# Single and combined replacements in a nanobody against a DUF982 protein

Target, a DUF982 domain-containing protein from Mesorhizobium (possibly one domain of it): MNATTFSSPVFVKDGNCIVREIVSIDGAIDFLEQWPESRRDLIHETALKACYDAHDGYRPVSVVRKAFISFAKRACILEDPTSVVPWIAPSKSGSGTVGV

Starting nanobody, numbered sequentially along the chain: QVQLVESGGGLVQAGGSLRLSCAASGRTFSLKAMGWFRQAQGKEREFVATIDLSNGDRYYTNSVKGRFTISRDDATNTVYLQMNSLKPEDTAIYYCAASEYPPSEELFNNLDSWYWGQGTQVTVSS

This is the structural model for those sequences.
Amino acid sequence: MNATTFSSPVFVKDGNCIVREIVSIDGAIDFLEQWPESRRDLIHETALKACYDAHDGYRPVSVVRKAFISFAKRACILEDPTSVVPWIAPSKSGSGTVGV
Amino acid sequence: QVQLVESGGGLVQAGGSLRLSCAASGRTFSLKAMGWFRQAQGKEREFVATIDLSNGDRYYTNSVKGRFTISRDDATNTVYLQMNSLKPEDTAIYYCAASEYPPSEELFNNLDSWYWGQGTQVTVSS
């Protein structure tokens, strides 16, 4: 396990039927490096550079997490943490939640 | 050679929870993915959740997102699947699986690339 863990995971769509929980700089690098070259833009480049800088100790992990979220938003793949996190909690009590 | 031992299956009412465990032994240093597939009666074995053993990223099929959580205890080479808000549709044999390849949609669809446990039955009654 790499010591450069995000303060909280970032959830992204990874293909048609898969949700990926990115938990670290290493996971973010792997995701950004697999991103199609034809879809790479300045926000992708900024996020990847931030990852490399943080991996080398030159940038805070929190900055990388924010840059990765900005990339995910622009790429329209960011999963809302609220929509993922509440799914873990509400139904185990046995009552439906209003507004979820 | 990799051996996988599952536990934690059983019968539970809809809305309930179960926690599955899978301990890996043998040549585990080459593994890059561990996780869970399931097979309902009359259906093909399908991907449920996987953890990337190198970077810790977790992968879930859409139908279980927000309800199931995969986790890992590195000290014991054990992965867990916490299953909450269970529905009758979750009824299946759950198989622990491990692979020497990193997680990807291609890997989840290539059943020959996984080592398999014996399976544990999960039954969710309405």

All structures and outcomes here were predicted computationally, and none has been tested experimentally.

Step 1. Y59D, in the binder's CDR2 loop, was predicted to weaken binding greatly. The tyrosine had lain against target I18 and R20 and hydrogen-bonded to R20, whereas the variant could not be placed reliably. Aspartate might seem a good partner for arginine, but it probably lacked the reach and nonpolar surface of the ring.

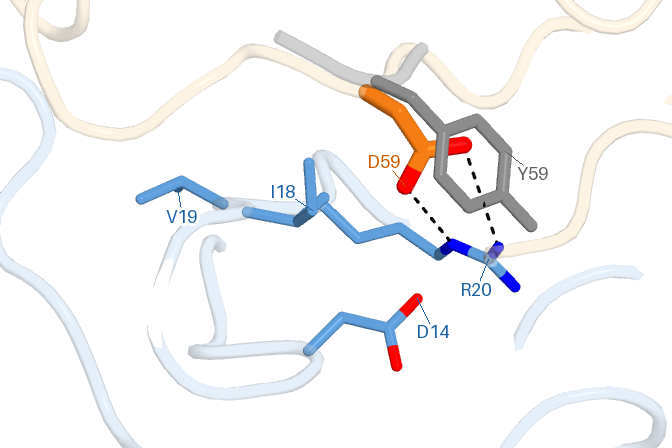
Y59D near target I18 and R20, with the old side chain gray, the new one orange and target residues blue. The close-ups each come from a single predicted structure, whose polar contacts are dashed; the text goes by what most predictions agree on, which may be fewer bonds.

Step 2. With D57E and R58Y in CDR2 and E105T in CDR3, the modelled interface deteriorated sharply. Binder D57 had formed a salt bridge with target R20, and binder R58 another with target E21, while binder E105 only grazed target D14 to C17. No dependable complex emerged, and the three effects could not be separated.

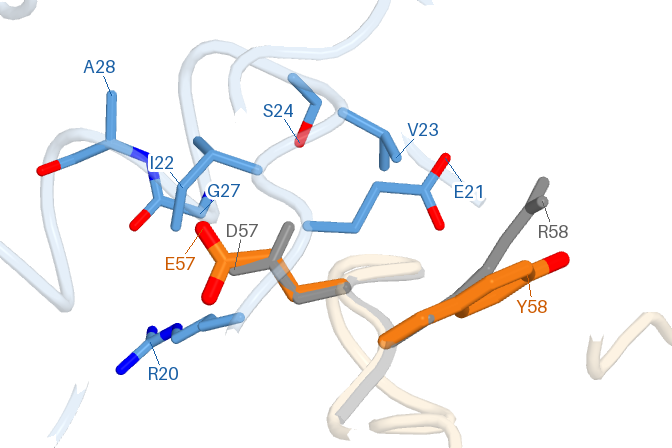
D57E and R58Y laid onto the earlier pose, near target R20, E21 and V23.

Step 3. D57L alone was predicted to weaken binding severely, leaving the binding mode uncertain. Besides pairing with target R20, the aspartate had rested on I22 and hydrogen-bonded to the backbone of V23. Leucine is similar in shape, but its side chain can make neither polar interaction, which likely explains the loss.

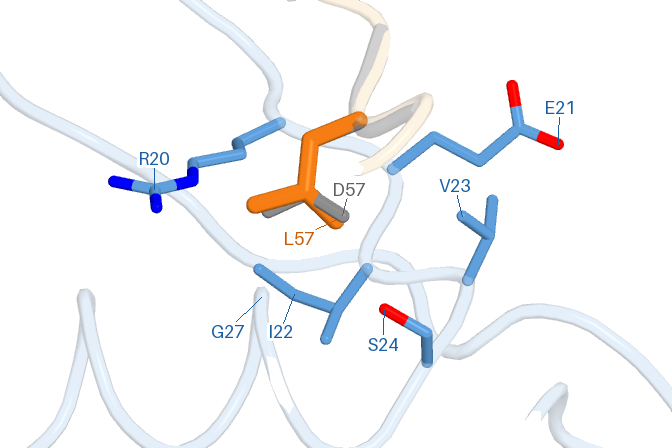
D57L laid onto the earlier pose, beside target R20, I22 and V23.

Step 4. The modelled interface also deteriorated with D57Q, though less steeply. Glutamine can still hydrogen-bond, but it is longer and has no charge to offer target R20. Its placement was again unreliable, suggesting that polarity alone was not enough.

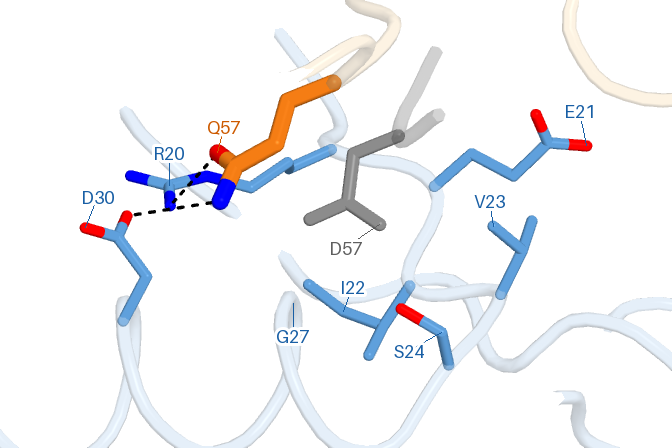
D57Q with target R20, I22 and V23.

Step 5. N55A, G56A and D57E, all in CDR2, were together predicted to weaken binding greatly. Binder N55 had sat against target D26 and G27 and hydrogen-bonded to D30, while binder G56 brushed target V23. Keeping a negative charge at 57 did not preserve a credible complex. Glutamate may be too long, although either alanine could have contributed.

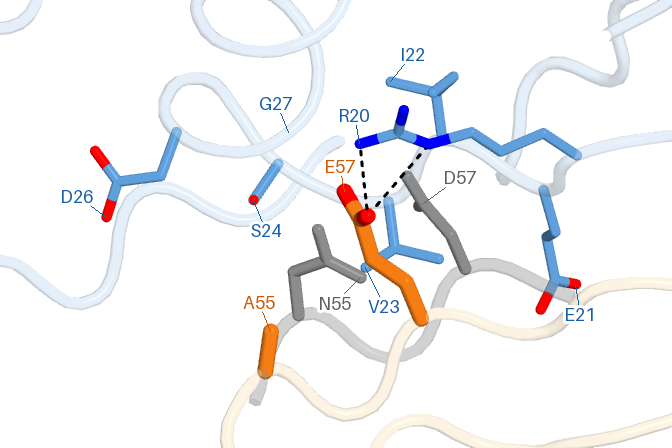
D57E and N55A near target R20, V23, D26 and G27.

Step 6. Combining D57S, R58E and Y59H made the modelled interface deteriorate badly, and no clear arrangement was found. These replacements removed the charge paired with target R20, put an acid where arginine had faced target E21, and shrank the ring on target I18. Any of them could have been costly.

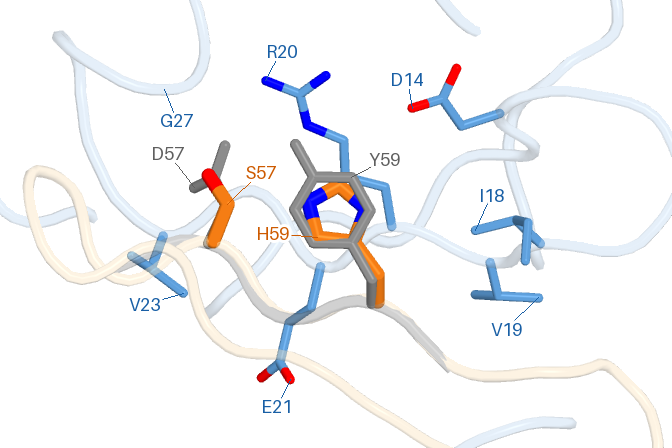
D57S and Y59H laid onto the earlier pose, near target I18, R20 and V23.

Step 7. For G56D, D57W and Y59L, the prediction was much weaker binding. Both binder side chains that had made polar contacts with target R20 became largely nonpolar, and the flexible glycine was lost too. Without a trustworthy structure, the blame could not be divided.

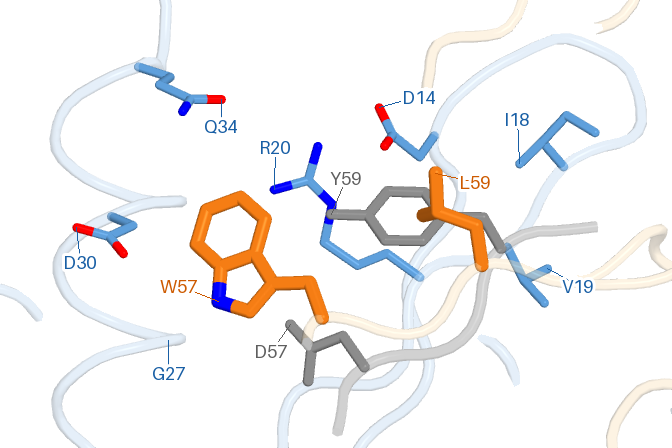
D57W and Y59L among target I18, R20 and D30.

Step 8. N109K, in CDR3, left predicted binding essentially unchanged. Neither the asparagine nor the lysine made lasting contact with the target, so the added charge apparently had nothing to act on. The starting sequence remained the working design.

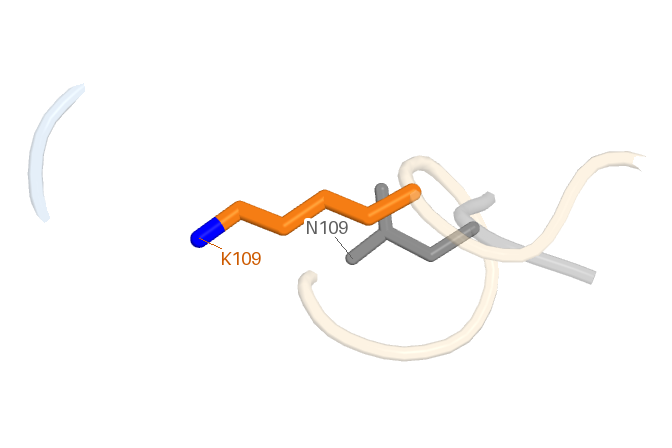
N109K, with no target residue close enough to be drawn.

Step 9. Under D57K, R58K and Y59D, the modelled interface deteriorated heavily and the binder's position became uncertain. Lysine at 57 would face target R20 with a like charge, inviting repulsion. However, Y59D had been very damaging by itself, so this step said little about either lysine.

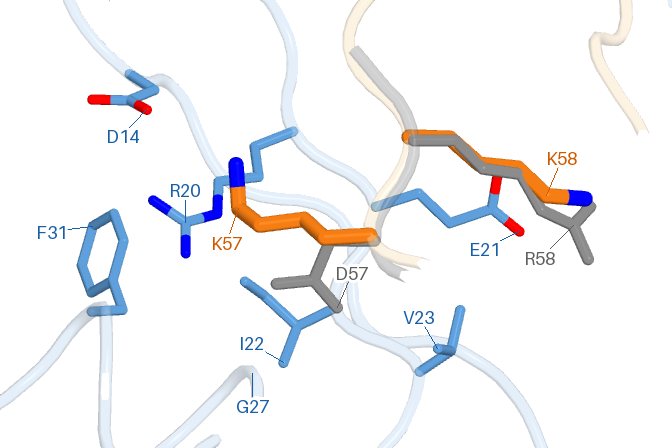
D57K and R58K laid onto the earlier pose, near target R20, E21 and V23.

Step 10. N55W made little difference to predicted binding and was not kept. Tryptophan touched target D26 but lost the asparagine's contact with G27 and its hydrogen bond to D30. Elsewhere, binder D57 gained packing against target R20, and binder framework residue S85 met target P86. The hydrogen bond thus appeared dispensable.

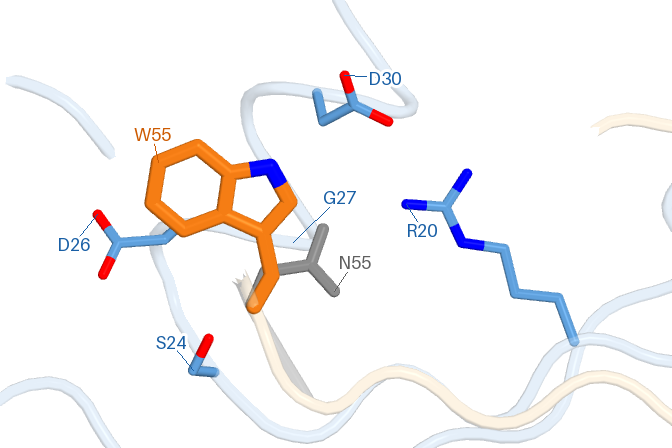
N55W beside target D26, G27 and D30.

Step 11. N55V was predicted to strengthen binding and entered the working design. Valine gave up the hydrogen bond to target D30 but stayed against both D26 and G27, and binder D57 again gained packing on target R20. Glycine leaves the target helix exposed at G27, which may suit a compact nonpolar side chain.

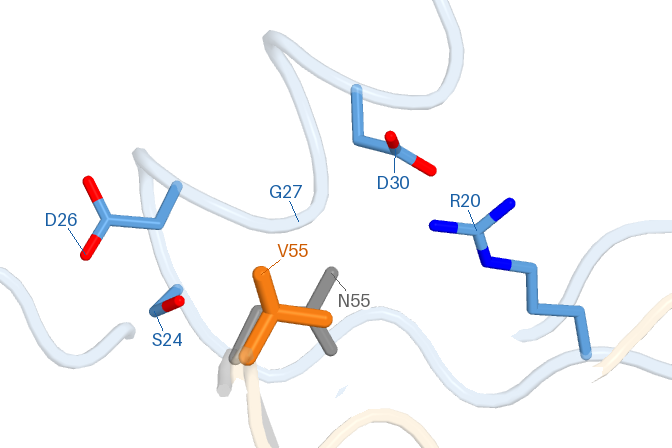
N55V next to target D26, G27 and D30.

Step 12. D57V made the modelled interface deteriorate drastically, with no reliable placement. In the working design, the aspartate lay against target R20, E21 and I22 while keeping its salt bridge and its hydrogen bond to V23. Nonpolar character had helped two positions away, but here it presumably left those polar partners unsatisfied.

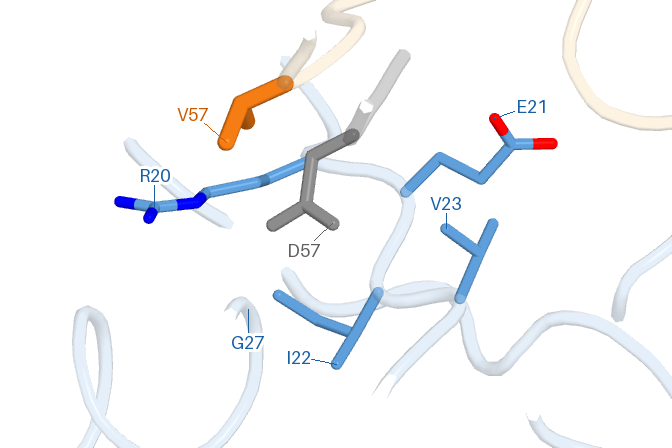
D57V with target R20, E21, I22 and V23.

Step 13. With V55I the modelled interface improved, and isoleucine was carried forward. It packed against target D26 only, whereas valine had also touched G27, so the contacts did not explain the gain. A little more nonpolar surface may have helped, although tryptophan had shown that bulk alone did not.

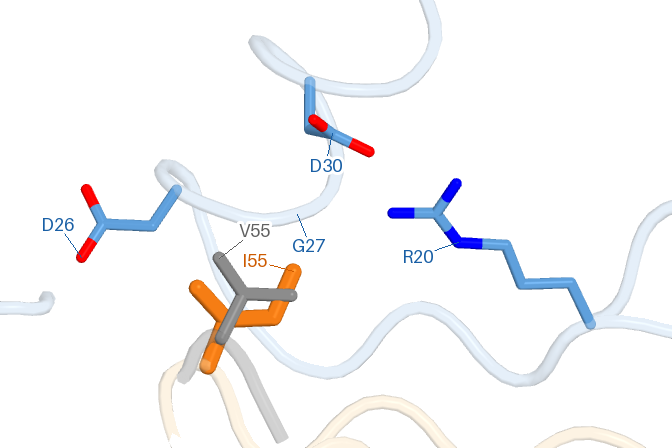
V55I near target D26, G27 and D30.

Step 14. D57Y was predicted to weaken binding greatly and gave no convincing complex. Tyrosine's hydroxyl can hydrogen-bond, but it is uncharged and sits at the end of a large ring. It probably could not reproduce the aspartate's short links to target R20 and V23.

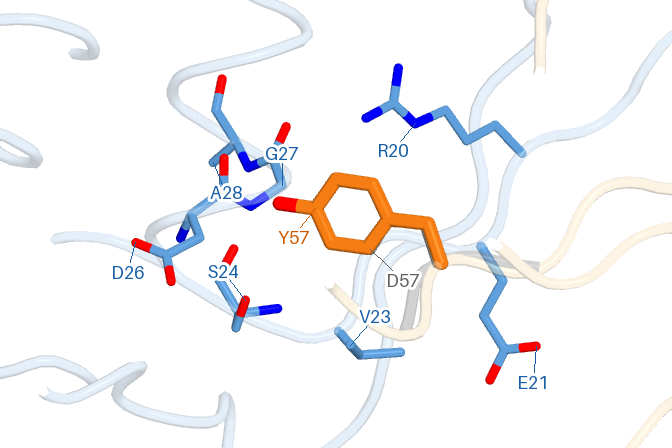
D57Y laid onto the earlier pose, near target R20, E21 and V23.

Step 15. I55L and G56R in CDR2, with E100D in CDR3, were predicted to strengthen binding, and all three joined the working design. Leucine extended the packing from target D26 to G27 and D30. Arginine hydrogen-bonded to target T5, where glycine had only skimmed V23. Binder position 100 had no steady target contact before or after. The CDR2 changes seemed the likelier contributors, but none was tested alone.

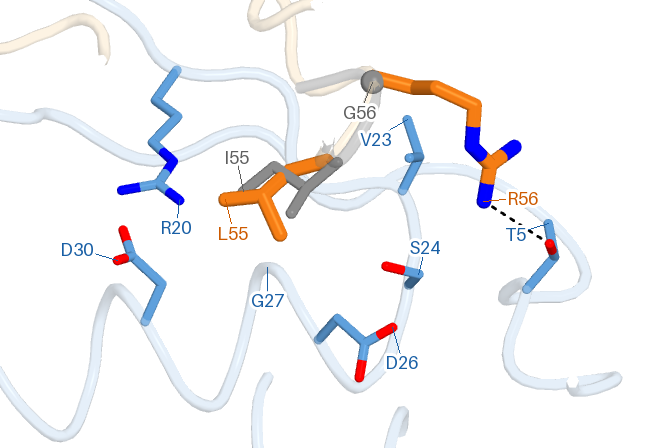
I55L and G56R with target T5, D26, G27 and D30.

Step 16. The modelled interface deteriorated sharply with F108P, in CDR3. Phenylalanine had packed against target I18, which proline scarcely reached. Losing that nonpolar cover was a plausible cause, though proline may also have distorted the loop.

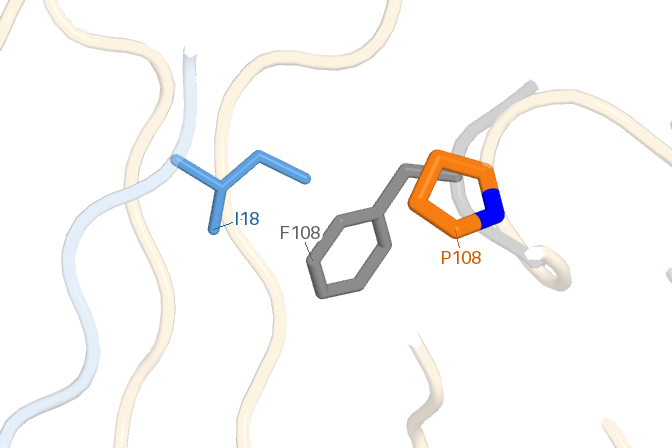
F108P beside target I18.

Step 17. F108Y left predicted binding about the same, so phenylalanine stayed. Tyrosine packed against target I18 just as phenylalanine had, suggesting that the ring mattered and the hydroxyl added little.

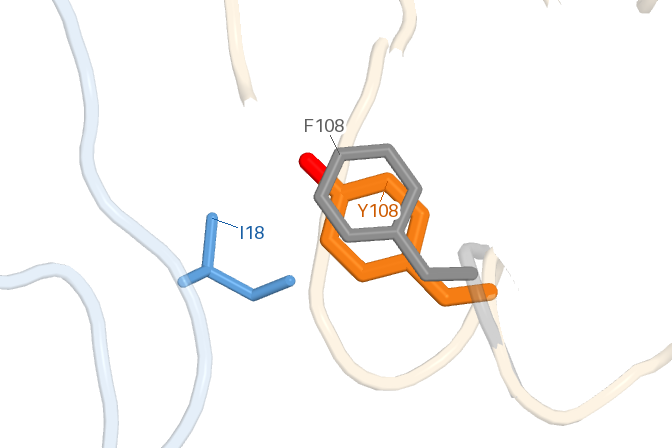
F108Y beside target I18.

The best design overall came from step 15 and carried N55L, G56R and E100D relative to the start. Its modelled interface was confidently placed, and it was predicted to bind much more strongly than the starting nanobody.

Final sequence: QVQLVESGGGLVQAGGSLRLSCAASGRTFSLKAMGWFRQAQGKEREFVATIDLSLRDRYYTNSVKGRFTISRDDATNTVYLQMNSLKPEDTAIYYCAASDYPPSEELFNNLDSWYWGQGTQVTVSS

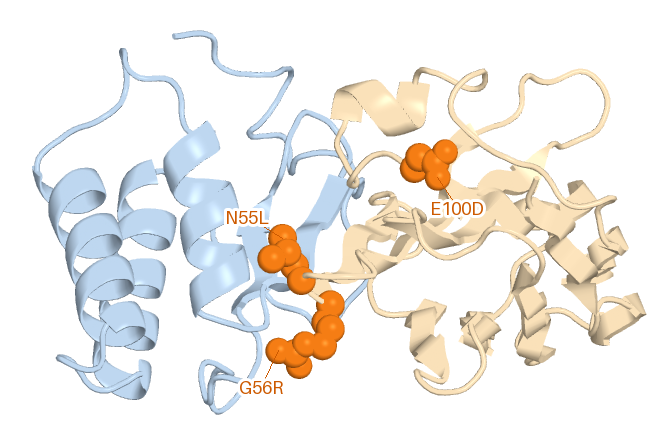
The whole final complex, with the target pale blue, the binder pale orange and side chains that differ from the start as orange spheres.

The predictions favor a binder that runs along the target's strand from I18 to I22. Binder R58, Y60 and N62 made backbone-to-backbone hydrogen bonds with target E21, V19 and C17, respectively, and binder K65 formed a salt bridge with target E79. Of these, only R58 was varied, and never alone; its salt bridge with E21 was absent from the final model.

The clearest preference was for aspartate at binder 57, whose short, charged side chain engaged both target R20 and the V23 backbone. Every variant lacking it was predicted to bind more weakly. Tyrosine at binder 59 bridged target I18 and R20, while binder F47 and a ring at 108, either phenylalanine or tyrosine, also covered I18.

The predictions further favor a branched aliphatic side chain at binder 55, against the target helix at D26 and G27. Arginine at 56 reached target T5, though its own benefit was unresolved. They argue against replacing D57, shortening Y59 to aspartate or putting proline at 108, and they showed no gain from tryptophan at 55 or lysine at 109.